# Designing a nanobody against a Microviridae nonstructural protein

The target is a nonstructural protein from unclassified Microviridae, possibly a single domain of it.

Target sequence: MKIFTVHDSKAEAYLPPFYMKTKGEALRAFETTVKDTNSQFNKYPHDYTLVELGNFDENSAAIVTHQAPLILANASEYIH

Starting nanobody, numbered sequentially along the chain: QVQLQESGGGLVQAGGSLRLSCAGSGRTYSIYLYAWFRQAPGKEREFVSSINWFPPSIVYRDSVKGRFTIARDNAANAVYLQMNSLKPEDTAVYYCAAKSSGSNDFYWGQGTQVTVSS

Modelled complex:
């Protein structure tokens, strides 16, 4: 499992982390939410950045983080 | 920082419906979770439902699942609780609550009374 979160630059904080099997799944969920006009990602797209934190090994329960959060996308990339 | 105001409570017969609203004001831009709690006289405040907006996730207390529906409206800075098939056991003060990024505590509304008569 990969570990993801979203950085909120106005709050200077991260949302609670979540798990998905692949980066592609996280990117798809993020894009879908950004394109929802009823979402804060749509309303304030420059403020929200999807990041990958690391991995959770389902066999050993090990959590291994990247040296730094890996930036995947900013919400503004999906707004035209 | 965030102020929450509930509305839509009242008296209803068993089997009836009510829709509660919670309007947020102030620094609402970092709210990631809205929740409803309720408290009957002489009892502890209990969780009813929550909505986490990303990844989208909705949770219900088992006793209200299938009868209550939570929804949010970001344009109105609001959250709603549709309460159907109401029972006398649902009688309580209902509180809106919210969590923001970077805060450990809930923001709370003042509450709205719901009374279900048999």
């Amino acid at each position: 499992m990969k570990i993801f979160t979203v950085h909120d630059s106005k709050a200077e904080a991260y949302l609670p982390p979540f798990y998905m099997k692949t980066k592609g799944e996280a990117l798809r969920a993020f894009e879908t939410t950004v394109k929802d006009t009823n979402s804060q990602f749509n309303k304030y797209p420059h403020d929200y950045t999807l990041v990958e934190l690391g991995n959770f090994d389902e066999n050993s329960a090990a959590i291994v983080t990247h040296q730094a959060p890996l930036i995947l996308a900013n919400a503004s990339e999906y707004i035209h | 920082q965030v102020q929450l105001q509930e509305s839509g409570g009242g008296l209803v017969q068993a089997g009836g419906s009510l829709r509660l609203s919670c309007a947020g004001s102030g620094r609402t831009y970092s709210i990631y979770l809205y929740a409803w709690f309720r408290q009957a006289p002489g009892k502890e405040r209990e969780f009813v439902s929550s909505i986490n907006w990303f990844p989208p996730s909705i949770v219900y207390r088992d006793s209200v699942k299938g009868r209550f529906t939570i929804a949010r409206d970001n344009a109105a800075n609001a959250v709603y609780l549709q309460m159907n098939s109401l029972k006398p056991e649902d009688t309580a003060v209902y509180y809106c609550a919210a969590k923001s990024s970077g805060s450990n505590d809930f923001y709370w509304g003042q509450g709205t009374q719901v009374t279900v008569s048999s």

Every structure and effect described here comes from a computer model, not from measurement.

## The CDR loops around the target's D8 and F41

The binder's S101, in CDR3, only grazes the target's D8, A11, A13 and L15. Is the S101T mutant expected to keep, gain or lose binding?

Prediction: Likely to gain binding. T101 packs against all four residues and the target's Y14 too. Threonine keeps the hydroxyl and adds a methyl group, which probably fills space that serine leaves empty. This mutant becomes the baseline, the best design so far, on which further substitutions are made.

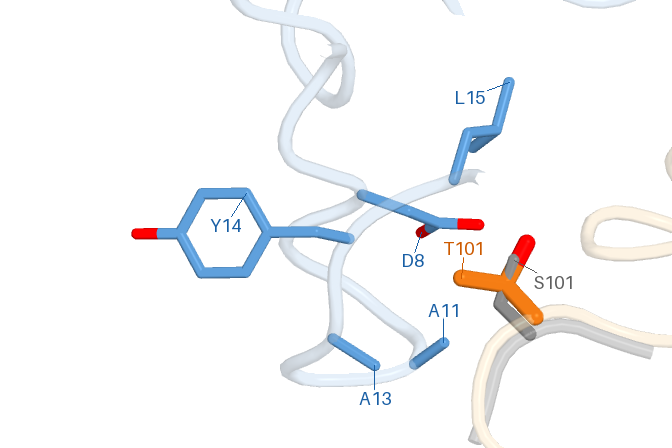
S101T beside the target's D8, A11, A13, Y14 and L15, with the old side chain gray, the new one orange and target residues blue. Dashes in these pictures mark polar contacts in a single prediction; a bond that most other predictions lack is treated as absent in the text.

The binder's W53, in CDR2, rests against the target's T33, S39, Q40, F41 and Y48. For binding, is W53K an upgrade or a downgrade?

Prediction: A large downgrade. The model cannot place this mutant on the target with confidence. Lysine's charged tip is probably costly to bury beside the target's aromatic rings. W53 stays.

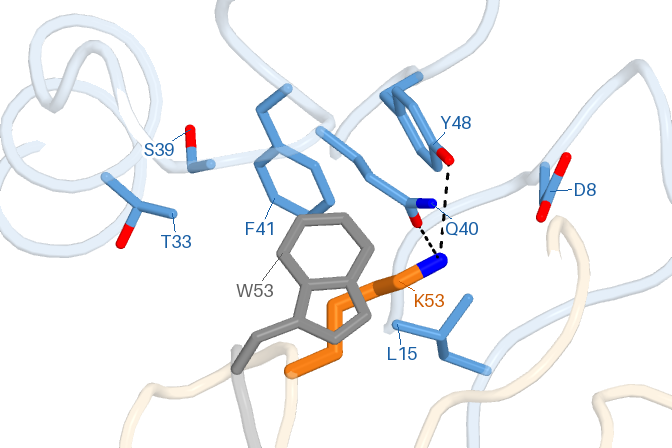
W53K with the target's T33, S39, Q40, F41 and Y48.

In CDR1, the binder's Y29 lies against the target's K10 and Y44, and its backbone hydrogen-bonds to the target's Y48. Good or bad for binding: Y29S?

Prediction: Neither good nor bad. S29 keeps the backbone bond but loses the packing, and the binder's T28 loses a backbone bond to the target's Q40. The ring apparently contributes little. The baseline is unchanged.

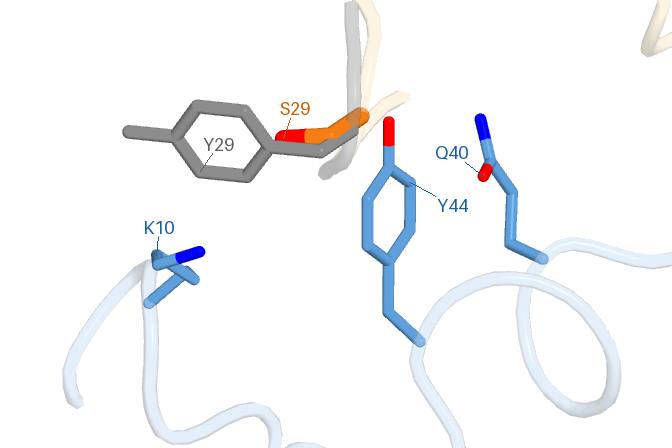
Y29S near the target's K10, Q40 and Y44.

The binder's F54, in CDR2, nestles among the target's V6, F18, A29, F30, T33 and F41, and its neighbor P55 meets the target's F18. Y29 and T101 sit as just described. Would Y29F, F54Y, P55V and T101S together bind any differently from the baseline?

Prediction: Yes, far more weakly, and no dependable complex emerges. T101S undoes the earlier gain, F54Y brings a hydroxyl to a mostly nonpolar pocket, and P55V removes a constraint on the loop. Their effects cannot be separated, and none is kept.

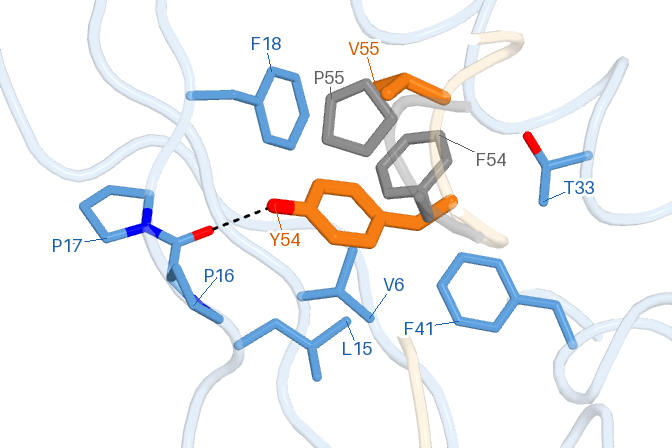
F54Y and P55V with the target's V6, L15, P16, F18, T33 and F41.

The binder's W53 spans the target's T33, S39, Q40, F41 and Y48. Quick sanity check on W53L: gain, loss or wash?

Prediction: Gain. L53 retains only the target's S39, Q40 and F41, and the binder's framework residue N74 loses a backbone bond to the target's N38, so the contacts alone do not explain it. Leucine may supply a nonpolar surface that fits more easily than tryptophan, without lysine's charge. W53L joins S101T in the baseline.

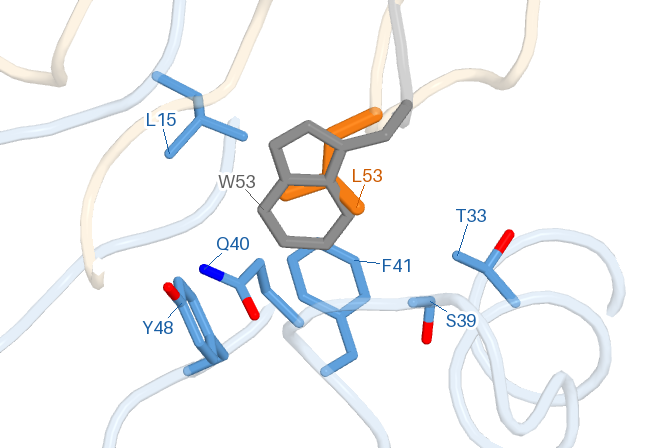
W53L beside the target's T33, S39, Q40, F41 and Y48.

## CDR1 beside the target's D8 and Q40

The binder's S30 hydrogen-bonds to the target's D8, as T101 also does in this baseline. Should we expect S30N to keep, gain or lose binding?

Prediction: Likely to lose binding. N30 makes no such bond and merely brushes the target's D8, A11 and Q40. Its longer amide probably cannot line up with the carboxylate as serine's hydroxyl does. S30 stays.

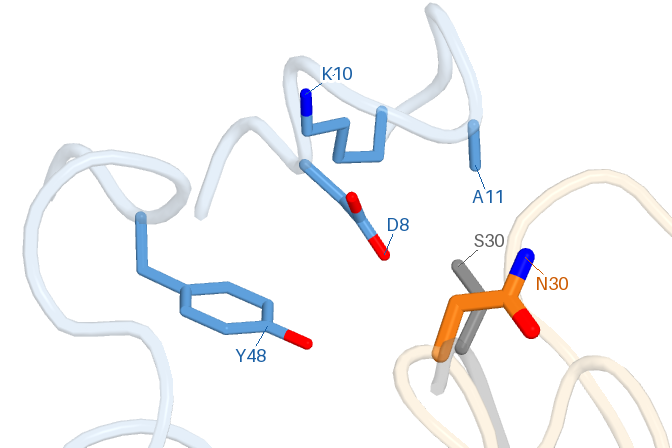
S30N with the target's D8, K10, A11 and Y48.

Is S30H, which replaces that same binder hydroxyl at the target's D8 with an imidazole ring, an upgrade or a downgrade?

Prediction: A downgrade. H30 does bond to D8 and adds packing against the target's K10 and A11, but the binder's T101 loses its own bond to D8. The ring may disturb an arrangement in which two small hydroxyls share one carboxylate. The substitution is dropped.

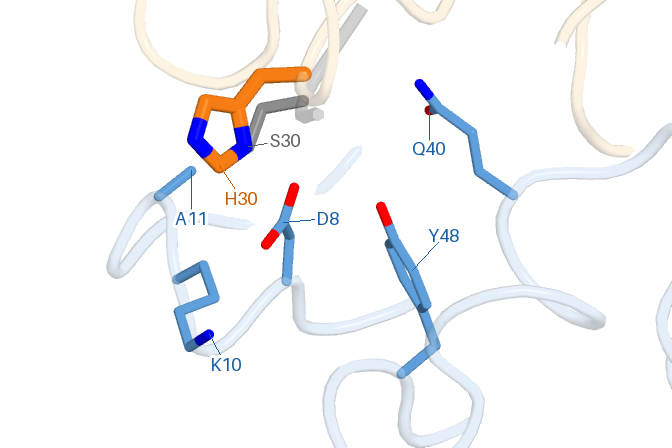
S30H among the target's D8, K10, A11, Q40 and Y48.

The binder's I31, also in CDR1, makes only glancing contact with the target's Q40. Good or bad for binding: I31V?

Prediction: Neither. V31 is just as peripheral, so the missing carbon probably matters little. In the binder's framework, R72 picks up packing against the target's Q40 while N74 loses it against the target's S39. The baseline keeps I31.

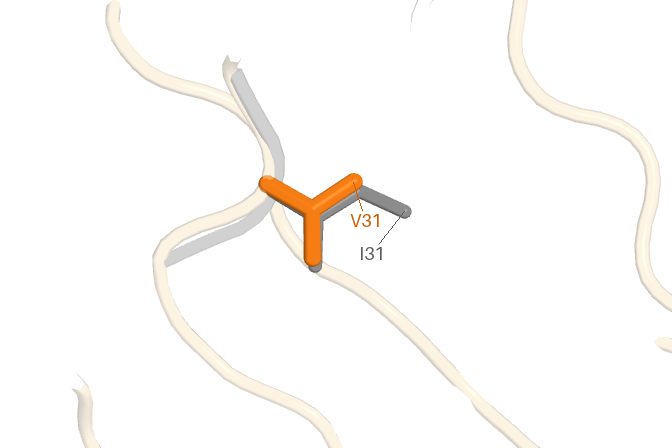
I31V, with no target residue near enough to be drawn.

## The CDR2 pocket and neighboring loops

The binder's F54 fills a pocket formed by the target's strand residues V6 and F18 and helix residues A29, F30, T33 and F41. Would F54L bind any differently from the baseline?

Prediction: Yes, far more weakly. L54 loses the target's V6 and T33. The binder's L53 now reaches T33 and its I31 gains a backbone bond to the target's Q40, but its T28 and N74 lose backbone bonds to the target's Q40 and K43. Leucine is probably too small to replace a flat ring among these phenylalanines. F54 stays.

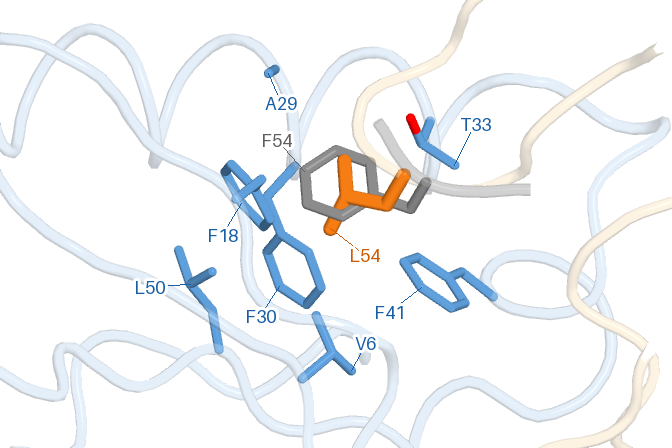
F54L with the target's V6, F18, A29, F30, T33 and F41.

The binder's T28 bonds through its backbone to the target's Q40, F54 occupies the pocket, P55 meets the target's F18, and P56 skims the target's T33. Gain, loss or wash for T28P, F54L, P55T and P56K together?

Prediction: A heavy loss, with no trustworthy placement on the target. F54L is damaging by itself and may be explanation enough. Removing both prolines could also loosen CDR2, but this mutant cannot show that. All four substitutions are discarded.

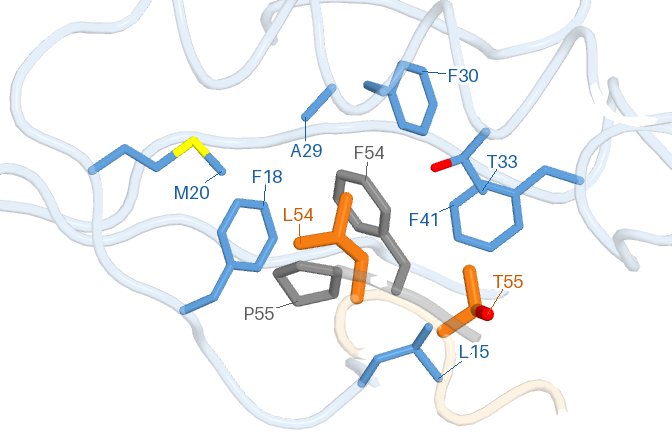
F54L and P55T near the target's L15, F18, A29, F30, T33 and F41.

The binder's F54 reaches both the strand and helix sides of the target's pocket. Is F54V expected to keep, gain or lose binding?

Prediction: Likely to lose a great deal. V54 holds the target's V6, F18 and F41 but not A29, F30 or T33. Nearby contacts shift much as with leucine, and the binder's L53 adds a backbone bond to the target's T33. Being nonpolar is apparently not enough without the ring's size and shape. F54 stays.

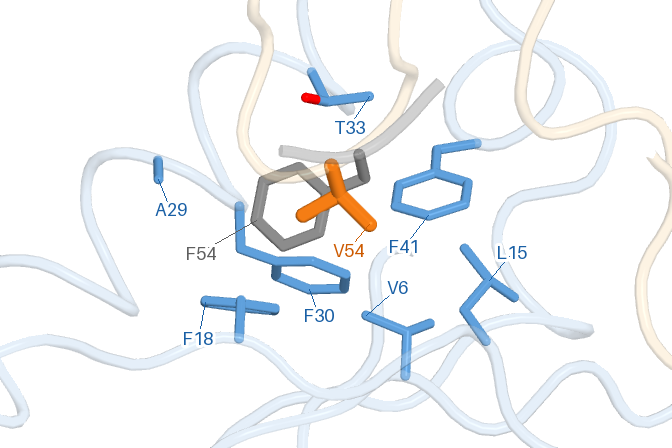
F54V with the target's V6, F18, A29, F30, T33 and F41.

Back in CDR1, the binder's S30 offers its hydroxyl to the target's D8. Is S30D an upgrade or a downgrade?

Prediction: A downgrade. D30 packs against the target's A11 but makes no bond to D8, and new backbone bonds from the binder's R72 and N74 to the target's N38 do not compensate. The two carboxylates probably repel, and like asparagine and histidine, aspartate may be too large here. S30 stays.

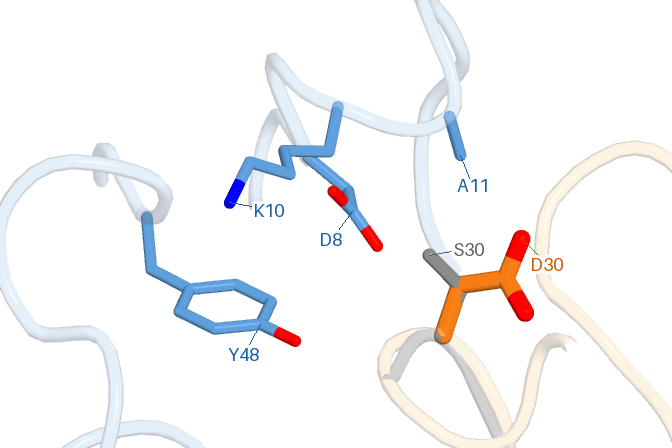
S30D beside the target's D8, K10, A11 and Y48.

The binder's Y29 rests on the target's K10 and Y44, with backbone bonds in this baseline to the target's Q40 and Y48. Good or bad for binding: Y29N?

Prediction: Neither good nor bad. N29 loses K10 but keeps Y44 and both bonds. As with serine, the backbone seems to do the useful work. The baseline is unchanged.

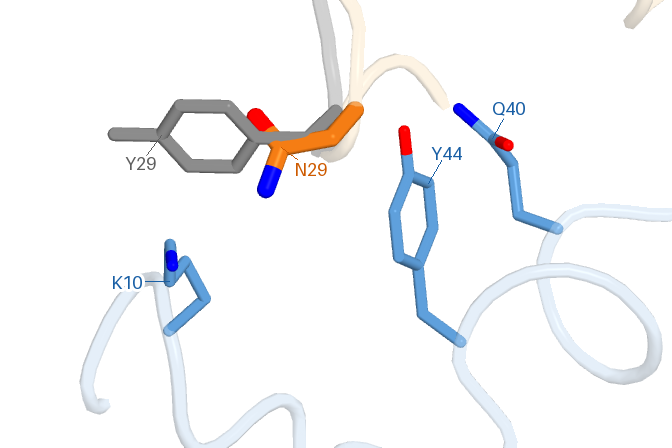
Y29N near the target's K10, Q40 and Y44.

The binder's Y32, in CDR1, covers the target's L15 and P16. Its T28 bonds to the target's Q40, F54 fills the pocket, and T101 bonds to the target's D8 while packing against A11, A13, Y14 and L15. Would T28N, Y32M, F54Y and T101F together change binding?

Prediction: Yes, they weaken it greatly, leaving the binding arrangement uncertain. Phenylalanine at 101 cannot hydrogen-bond to D8, methionine at 32 lacks a flat ring, and tyrosine at 54 could bury a hydroxyl. Any of these might contribute, and none of the four is kept.

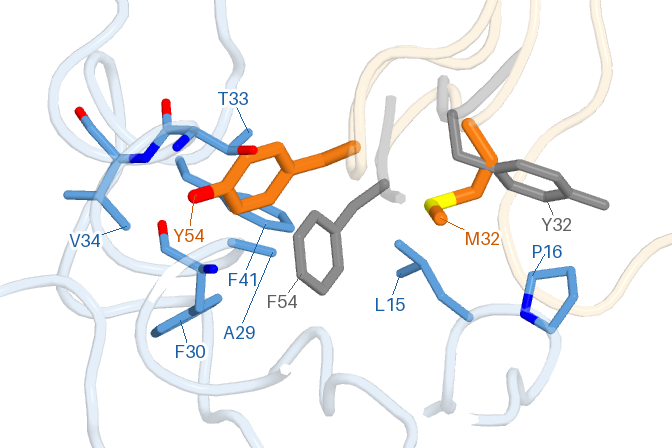
F54Y and Y32M overlaid on the baseline's pose, with the target's L15, P16, A29, F30, T33 and F41.

The binder's P55 sits directly after F54 and touches the target's F18. Quick check on P55I: gain, loss or wash?

Prediction: A large loss, with no reliable complex to inspect. Isoleucine is also nonpolar, so the likely cause is shape: proline restricts the backbone and may hold the turn that aims F54 into its pocket. P55 stays.

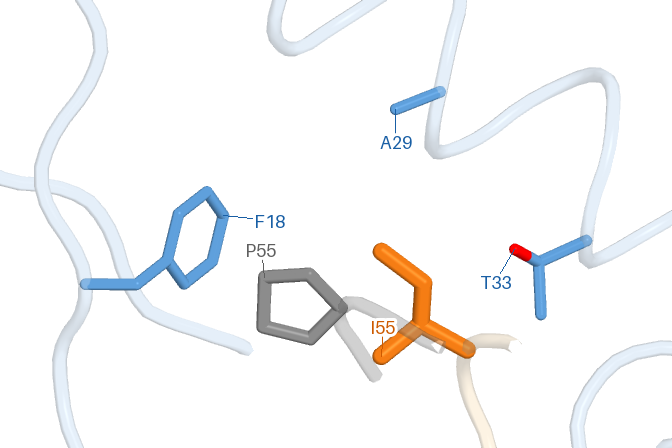
P55I superimposed on the baseline's pose, near the target's F18, A29 and T33.

The binder's Y29 lies by the target's K10 and Y44, L53 against S39, Q40 and F41, P55 against F18, and T101 along D8 and its neighbors. Are Y29H, L53I, P55V and T101Y together expected to keep, gain or lose binding?

Prediction: Likely to lose much of it, and the model settles on no convincing arrangement. Losing P55 is a plausible cause given P55I, and tyrosine may crowd the space T101 occupies, but neither is isolated here. The baseline stands.

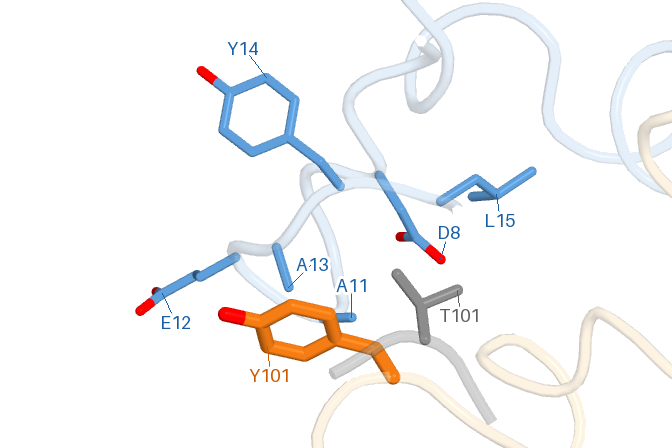
T101Y laid onto the baseline's pose, beside the target's D8, A11, E12, A13, Y14 and L15.

## The edges of CDR1 and CDR3

The binder's Y29 touches the target's K10 and Y44 and bonds to Q40 and Y48, while its Y34 in CDR1 and S100 and S103 in CDR3 make no consistent target contact. Is the combination of Y29S, Y34M, S100V and S103E an upgrade or a downgrade?

Prediction: An upgrade. S29 keeps both backbone bonds and the contact with Y44, and the other three still make no consistent contact, so the contacts do not explain the gain. Y29S alone was neutral in an earlier baseline. The others may help shape the loops, but no single substitution can be credited. All four enter the baseline.

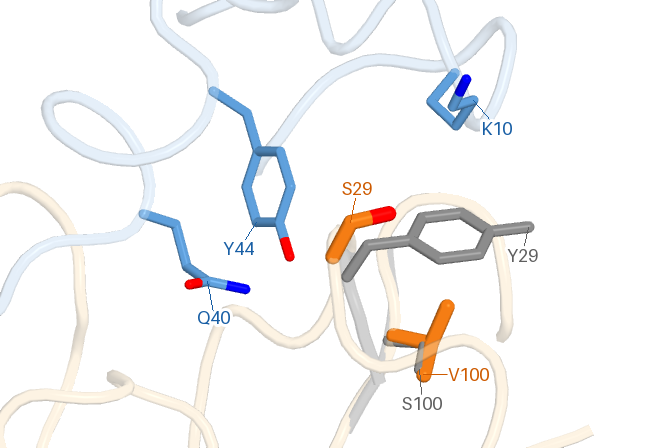
Y29S and S100V, with the target's K10, Q40 and Y44.

In CDR2, the binder's L53 leans on the target's S39, Q40 and F41. Good or bad for binding in this baseline: L53W?

Prediction: Bad. The restored tryptophan packs only against Q40, and the binder's S29 loses its backbone bond to that residue. This agrees with the earlier W53L result and suggests that the large ring fits awkwardly. L53 stays.

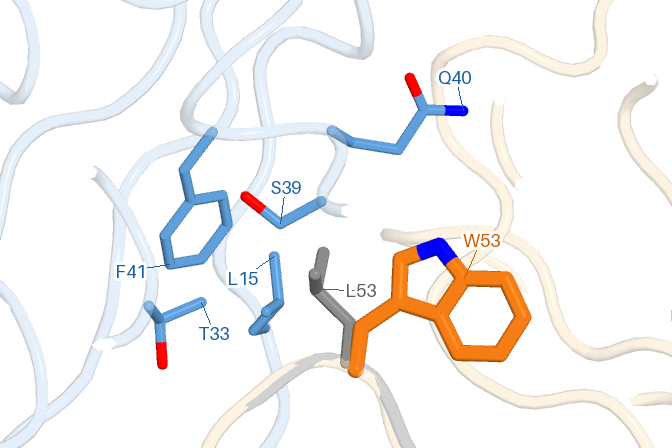
L53W beside the target's T33, S39, Q40 and F41.

The binder's T28 bonds to the target's Q40 through its backbone. Would T28E bind any differently from the baseline?

Prediction: No, essentially no differently. E28 keeps the bond, which probably depends little on the side chain. The binder's R72 gains packing and a hydrogen bond with the target's Q40, and its N74 bonds to the backbone of the target's T37, without a clear benefit. T28 is retained.

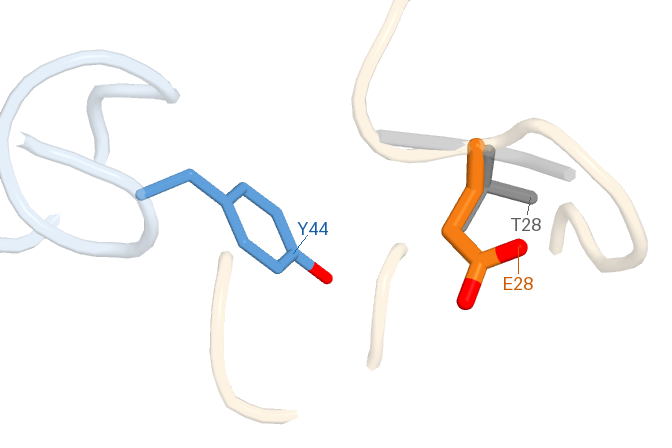
T28E near the target's Y44.

## What this target wants from a binder

The best design carries Y29S, Y34M, W53L, S100V, S101T and S103E. It is predicted to bind far better than the starting nanobody, though confidence in its modelled interface is only moderate.

Final sequence: QVQLQESGGGLVQAGGSLRLSCAGSGRTSSIYLMAWFRQAPGKEREFVSSINLFPPSIVYRDSVKGRFTIARDNAANAVYLQMNSLKPEDTAVYYCAAKVTGENDFYWGQGTQVTVSS

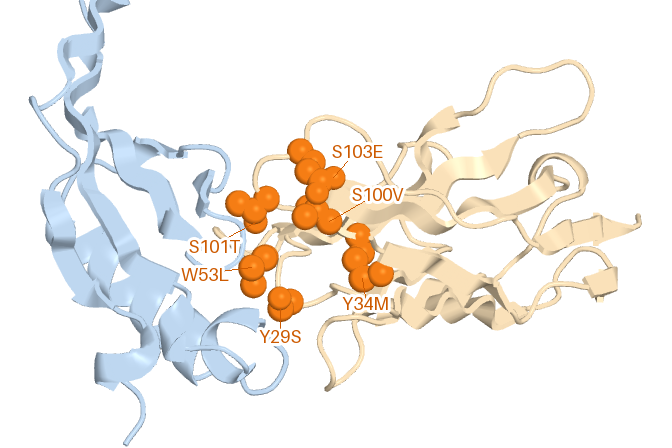
The final complex, with the target pale blue, the binder pale orange and side chains that differ from the start shown as orange spheres.

The predictions favor an aromatic anchor in CDR2: phenylalanine at binder position 54, filling the pocket of the target's V6, F18, A29, F30, T33 and F41. Proline is favored at 55, and a medium-sized nonpolar leucine at 53, against the target's S39, Q40 and F41.

At the target's D8, they favor two small hydroxyl side chains, the binder's S30 and T101, with threonine also packing against the target's A11, A13, Y14 and L15. The binder's positions 28 and 29 appear to work mainly through backbone bonds to the target's Q40 and Y48, and they tolerate the single substitutions tried. The binder's Y32 covers the target's L15 and P16, but is never changed alone, so its importance is uncertain.

The predictions argue against smaller aliphatic side chains at binder position 54, replacing the proline at 55, lysine or tryptophan at 53, and larger or acidic residues at 30. Tyrosine at 54 and aromatic rings at 101 appear only in unfavorable combinations, so they are suspect without being individually shown to hurt.